How do you grip a surface where greasy side chains sit among charged ones, and where every buried polar group needs a replacement for the water it loses? That is the problem posed by a patch of strand, loop and helix on an HTH LytTR-type domain-containing protein from Hymenobacter. The binder is a 120-residue nanobody, numbered sequentially rather than by an antibody scheme. All structures and outcomes here are predictions, and real binding may differ.

The target sequence: MRLAEVWLFEISGSYTQIYFDQHRPLIPRTLQHLEQRLDGRVFFRANRQQIINLNWVESIEPWFSNTLKIRLRGGPEVEVSRQQSGRFRELLSL

The starting nanobody: QVQLVESGGGLVQAGGSLRLSCAASGSFFGINVMGWYRQAPGKQREVVATSYLLLDTYYADSVKGRFTISRDNDKNTVDLQMNNLKPEDTADYYCRALPEIAPGTYRFYWGQGTQVTVSS

Each variant is built on, and compared with, the best design so far, called the incumbent.

Suppose the binder carries Y to S at position 52 in CDR2 and Y to M at position 106 in CDR3. Would it be a poorer binder? Yes, far poorer in the prediction. Binder Y52 only grazes target L91 and S93, whereas Y106 rests against target I60 and L94 and pairs its backbone with I60. The variant has no reliable docked structure, so the blame cannot be divided.

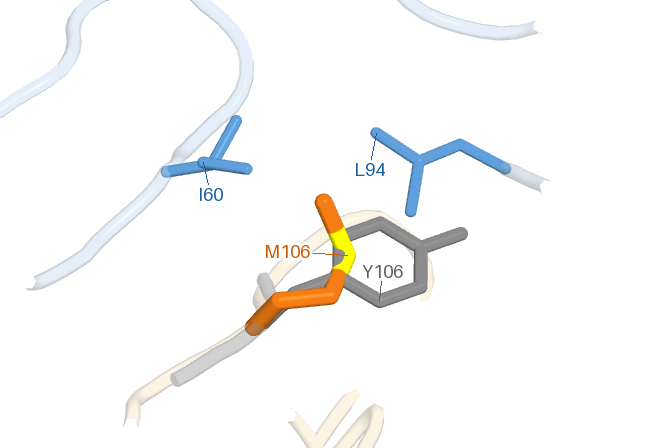
Y to M at position 106, with the old side chain gray, the new one orange, and target I60 and L94 blue. Here and below, any dashes link polar atoms that lie close in one sampled model; the discussion ignores those that don't recur across predictions.

Do R to L at position 96 and Y to L at position 106, both in CDR3, affect binding? They seem to: predicted binding weakens sharply. Binder R96 hydrogen-bonds to the backbone of target L54, N55 and V57, which a leucine side chain cannot do. With Y106 also replaced and no trustworthy pose, either substitution could be responsible.

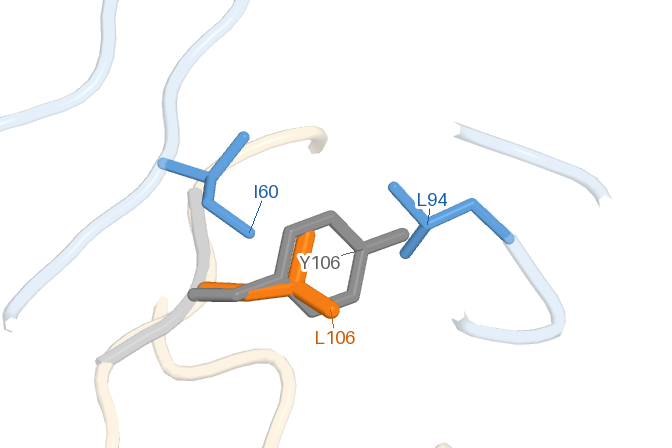
Y to L at position 106, beside target I60 and L94.

Does R to V at position 107 hurt binding? No, modelled binding is essentially unchanged. Either side chain at this CDR3 position merely brushes target E58 and S59, suggesting that arginine's charge earns little despite the nearby glutamate.

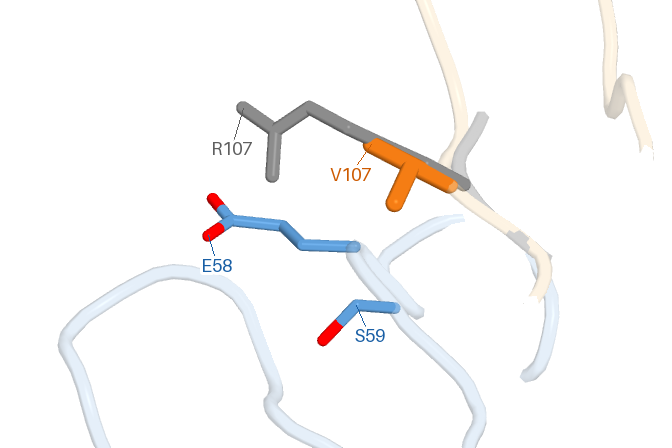
R to V at position 107, beside target E58 and S59.

Is R to K at position 107 tolerated without loss of affinity? Yes, predicted affinity holds steady. Lysine keeps both the charge and the glancing contact with target E58 and S59. The starting design remains the incumbent.

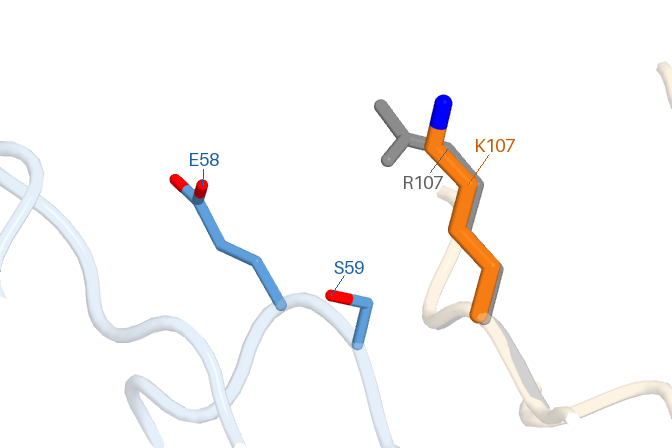
R to K at position 107, beside target E58 and S59.

Are L to R at position 54 and Y to N at position 58 likely to make the binder stickier? Yes, it is predicted to be stickier, and this CDR2 variant becomes the incumbent. The old leucine only skims target S93, while arginine lies against it and hydrogen-bonds to the backbone of target S93 and L94. Binder L53 gives up its hold on S93, and N58 makes less contact with target R41 than tyrosine does. The arginine's bonds plausibly explain the gain, though neither substitution is tested alone.

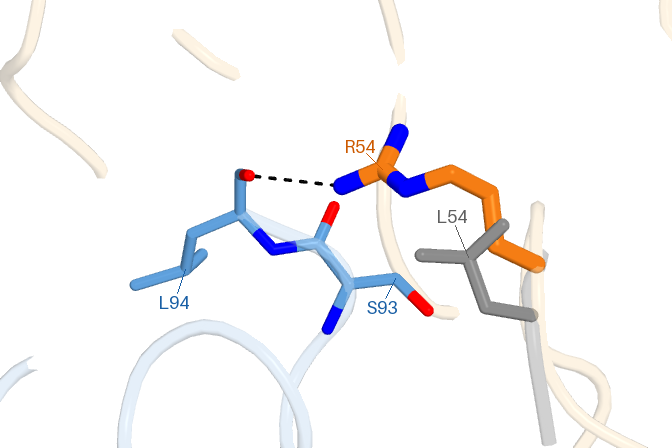
L to R at position 54, beside target S93 and L94.

Suppose we add Y to N at position 52 and Y to I at position 106. Would binding be poorer? Yes, it is computed to be much poorer. Isoleucine is hydrophobic but may not replace a broad ring against target I60 and L94. That remains a guess, since position 52 also changes and no dependable complex emerges.

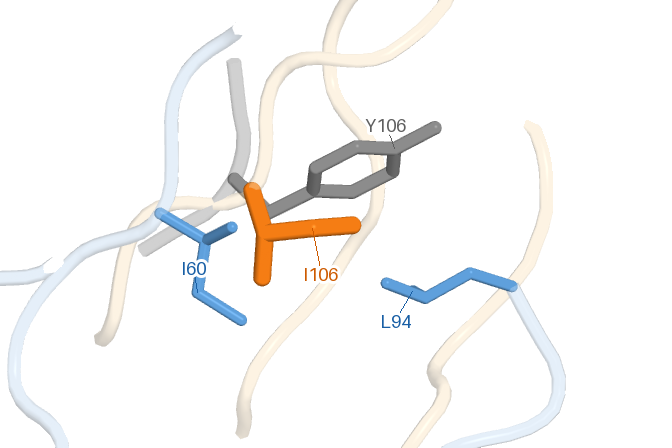
Y to I at position 106, beside target I60 and L94.

Do Y to R at position 52 and N to S at position 58 affect binding? They don't appear to in the prediction. Binder R52 gains a hydrogen bond to the backbone of target L91, but S58 loses touch with target R41, and R54 loses its bond to target L94. These CDR2 changes may cancel out, and neither is kept.

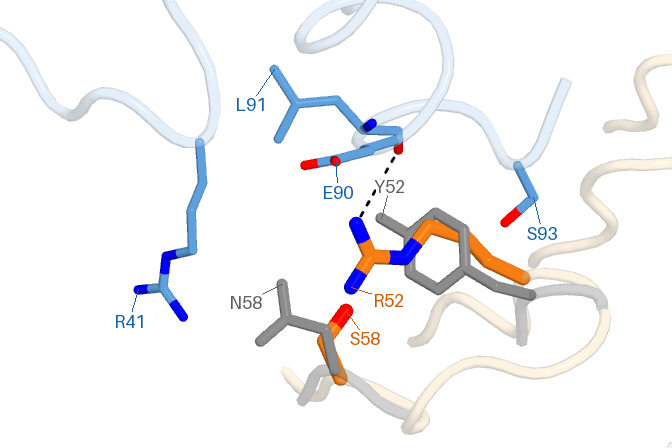
Y to R at position 52 and N to S at position 58, with target R41, E90, L91 and S93.

Do N to M at position 32 and V to W at position 33, both in CDR1, hurt binding? Yes, predicted binding suffers badly. Methionine trades asparagine's hydrogen bond to the backbone of target S93 for contact with target L94. Tryptophan, perhaps too bulky, loses valine's seat on target L92. Binder R54's side-chain bonds to the target's tail also disappear.

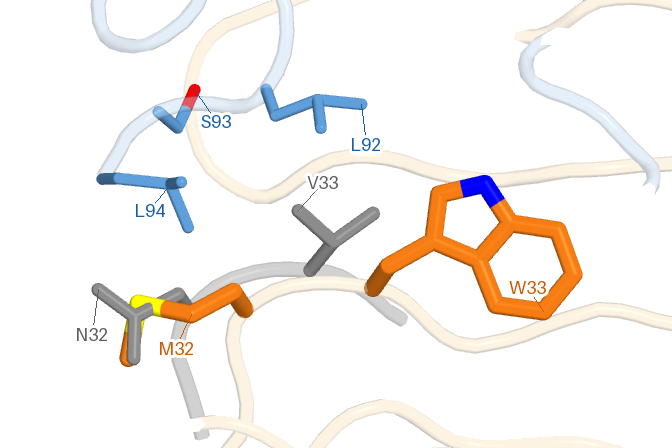
N to M at position 32 and V to W at position 33, with target L92, S93 and L94.

Is N to E at position 32 tolerated without loss of affinity? No, computed affinity drops. Like methionine, glutamate leans on target L94 and loses the bond to the backbone of target S93. Asparagine's amide can donate a hydrogen bond while a carboxylate cannot, which likely matters here.

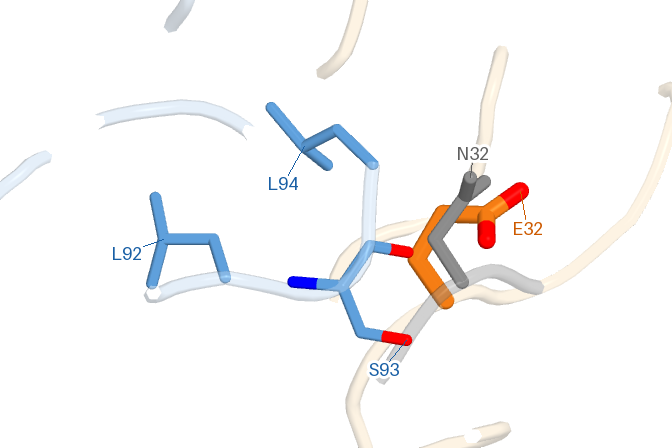
N to E at position 32, with target L92, S93 and L94.

Is L to M at position 53 likely to make the binder stickier? No, binding is expected to stay about the same. Both hydrophobic side chains in this CDR2 spot only graze target S93. Binder R54 loses its side-chain bonds to target S93 and L94 at no evident cost, a caution against crediting those bonds too heavily.

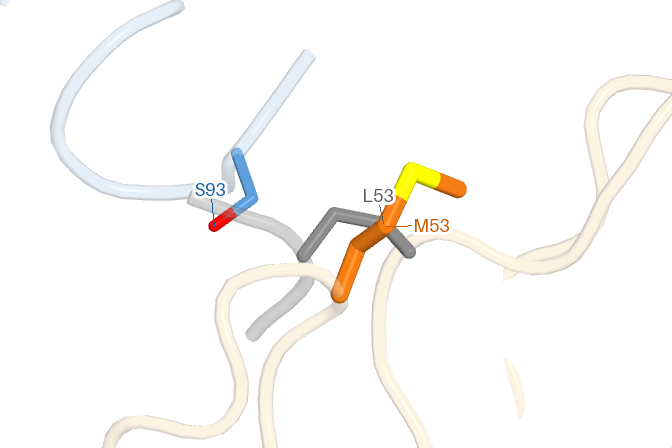
L to M at position 53, beside target S93.

Suppose the binder has R to K at position 96. Would it bind more poorly? No, it is predicted to be about as good, and the incumbent stays. Lysine still bonds to the backbone of target N55, though no longer to target L54 or V57. A long, positively charged donor reaching this loop may be enough.

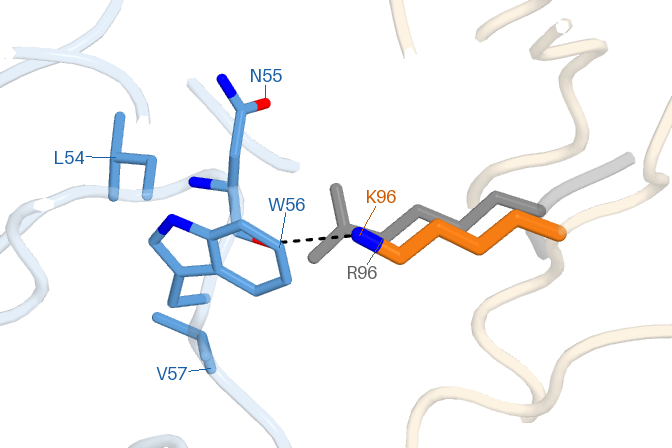
R to K at position 96, with target L54, N55, W56 and V57.

Do L to E at position 53 and G to W at position 104 affect binding? They seem to: modelled binding weakens greatly. In CDR3, tryptophan settles against target P62, which glycine scarcely reaches. Binder E53 stays marginal to target S93, while R54 loses much of its grip on the tail. Burying a charge or losing glycine's flexibility could be costly, but the contacts do not settle the cause.

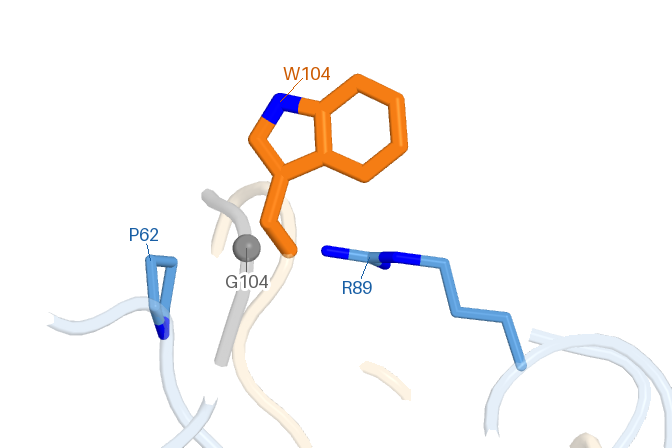
G to W at position 104, with target P62 and R89.

Does F to Y at position 108 hurt binding? No, it helps in the prediction, and the substitution is carried forward. This CDR3 residue keeps its contact with target V57 and its backbone pairing with target E58, and now also presses against E58. Binder W110 meets target W56 as well. A ring with a polar hydroxyl may suit this boundary between greasy and charged residues.

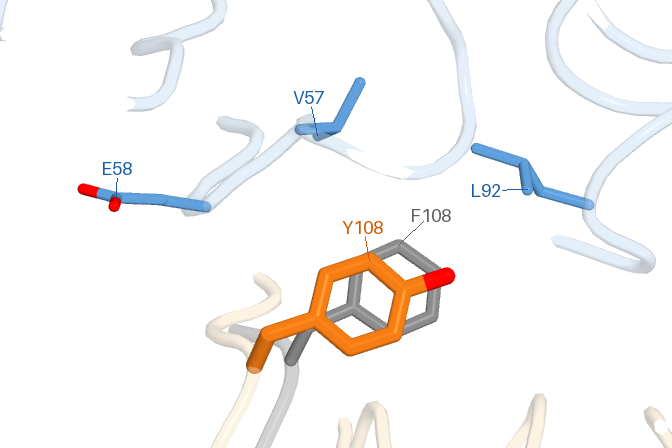
F to Y at position 108, with target V57, E58 and L92.

Are P to L at position 103 and Y to M at position 106 tolerated without loss of affinity? No, predicted affinity falls steeply. In CDR3, leucine loses proline's light touch on target P62. Methionine keeps the backbone bond to target I60 and the contact with L94, but no longer nestles against I60. Poorer packing and a looser loop could both contribute.

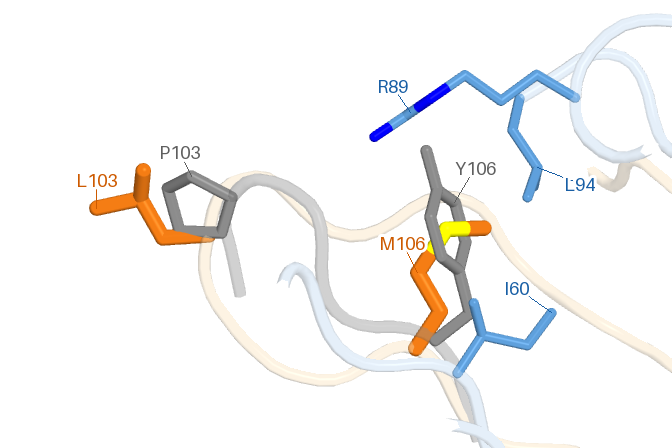
Y to M at position 106 and P to L at position 103, with target I60, R89 and L94.

Is F to K at position 29 likely to make the binder stickier? No, computed binding is about the same. Neither residue at this CDR1 position makes lasting contact with the target, which probably explains why such different chemistry goes unnoticed.

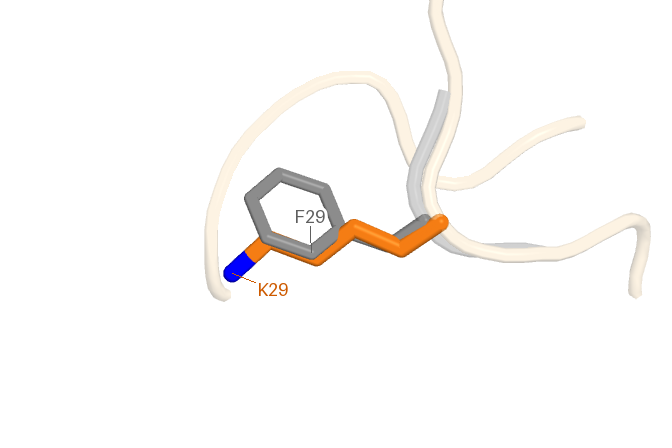
F to K at position 29, with no target residue close enough to draw.

Suppose Y to S at position 106 is the only substitution. Would the binder be poorer? Yes, far poorer by prediction. Serine retains the backbone bond to target I60 but loses the packing against target I60 and L94. This isolates the tyrosine side chain and suggests that its ring is an anchor, consistent with the earlier variants that replace it.

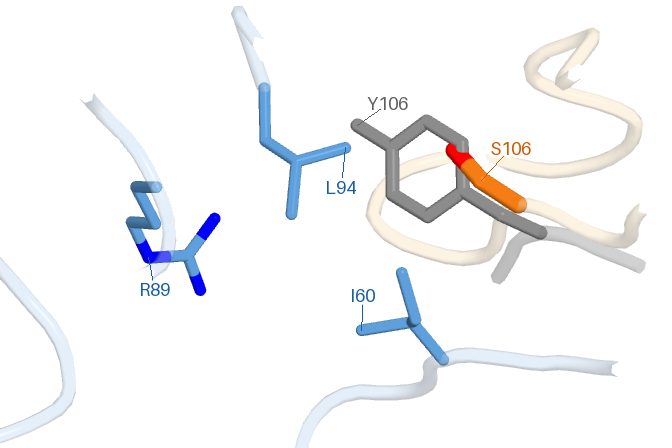
Y to S at position 106, with target I60, R89 and L94.

Do T to D at position 57 in CDR2 and P to A at position 99 in CDR3 affect binding? They seem to: predicted binding improves, giving a new incumbent. Unlike threonine, aspartate just reaches target R41, whose charge it complements. Position 99 has no stable target contact either way. Elsewhere, binder R45, L53 and L55 gain contacts with target W56, S93 and R41, respectively. Charge attraction or a shift in loop shape might be responsible.

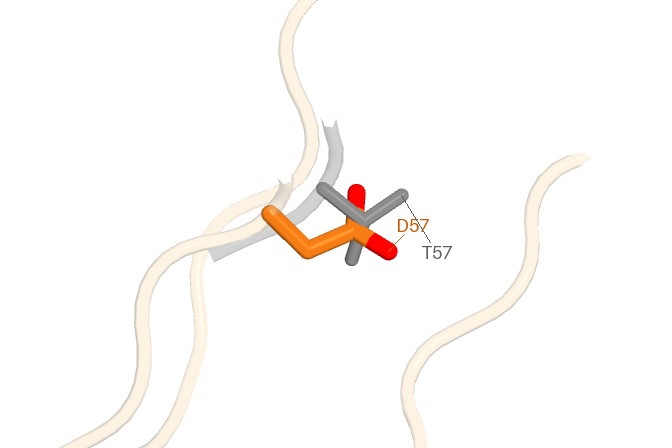
T to D at position 57, with no target residue close enough to draw.

Does R to P at position 96 hurt binding? Yes, it hurts modelled binding. Proline cannot donate arginine's hydrogen bonds to the backbone of target N55 and V57, and binder Y37 and R45 come away from target W56. Since lysine is tolerated, the missing donor is a plausible cause.

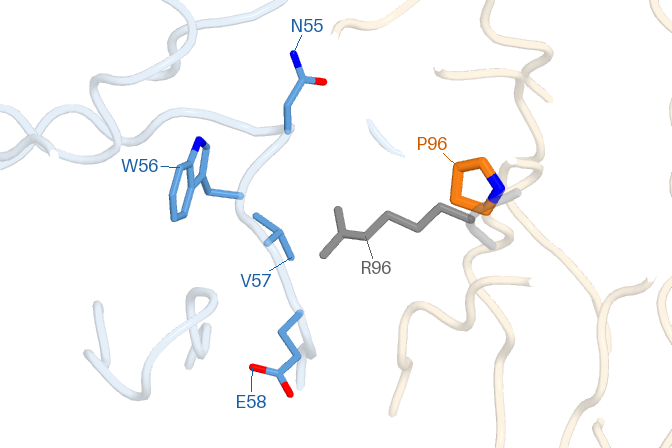
R to P at position 96, with target N55, W56, V57 and E58.

Are N to K at position 32 and R to G at position 96 tolerated without loss of affinity? No, predicted affinity declines. Lysine still lies against target S93 and L94 but lacks asparagine's bond to the S93 backbone, and glycine has no side chain to reach target N55 and V57. Either loss could explain the result.

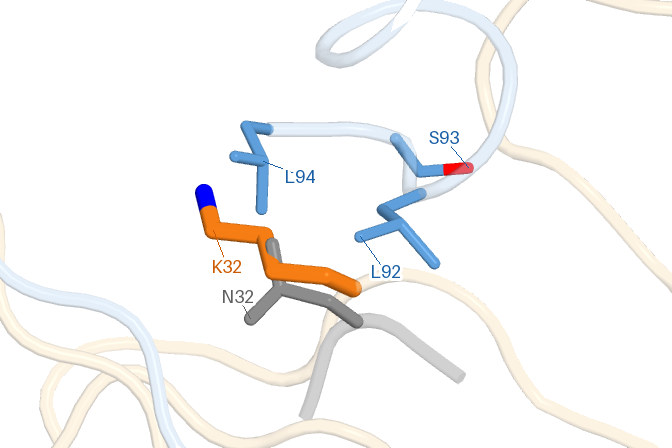
N to K at position 32, with target L92, S93 and L94.

The best design overall combines L to R at position 54, T to D at position 57, Y to N at position 58, P to A at position 99 and F to Y at position 108. It is predicted to bind far better than the start, with a confidently modelled interface.

Its sequence: QVQLVESGGGLVQAGGSLRLSCAASGSFFGINVMGWYRQAPGKQREVVATSYLRLDDNYADSVKGRFTISRDNDKNTVDLQMNNLKPEDTADYYCRALAEIAPGTYRYYWGQGTQVTVSS

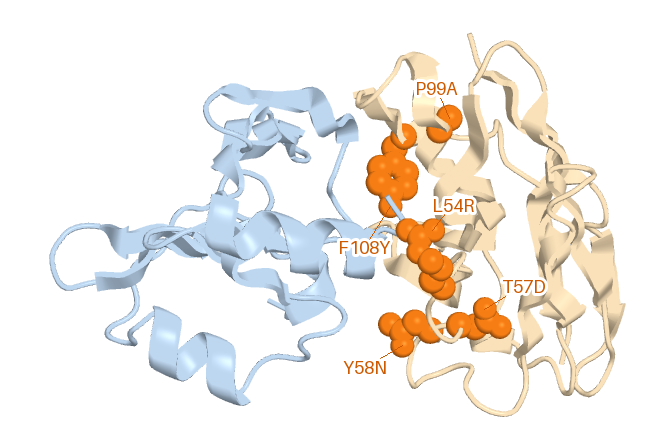
The final complex, with the target pale blue, the binder pale orange and side chains that differ from the start as orange spheres.

The predictions favor a binder whose CDR3 pairs backbone to backbone with target E58 and I60, with Y106 covering target I60 and L94 and Y108 lying against target V57 and E58. They favor arginine or lysine at binder position 96, donating to the backbone around target N55. At the target's tail, they favor N32 bonding to S93, with the compact V33 against L92. Binder R54, D57, N58 and A99 are supported only in the pairs in which they arrive, while framework Y37, R45 and W110 gather around target W56.

Binder positions 29 and 107 appear forgiving. The changes to avoid are replacing Y106, putting glutamate at position 32 and removing the donor at position 96. Tryptophan at 33 or 104 and glutamate at 53 are also suspect, though each appears only alongside another substitution.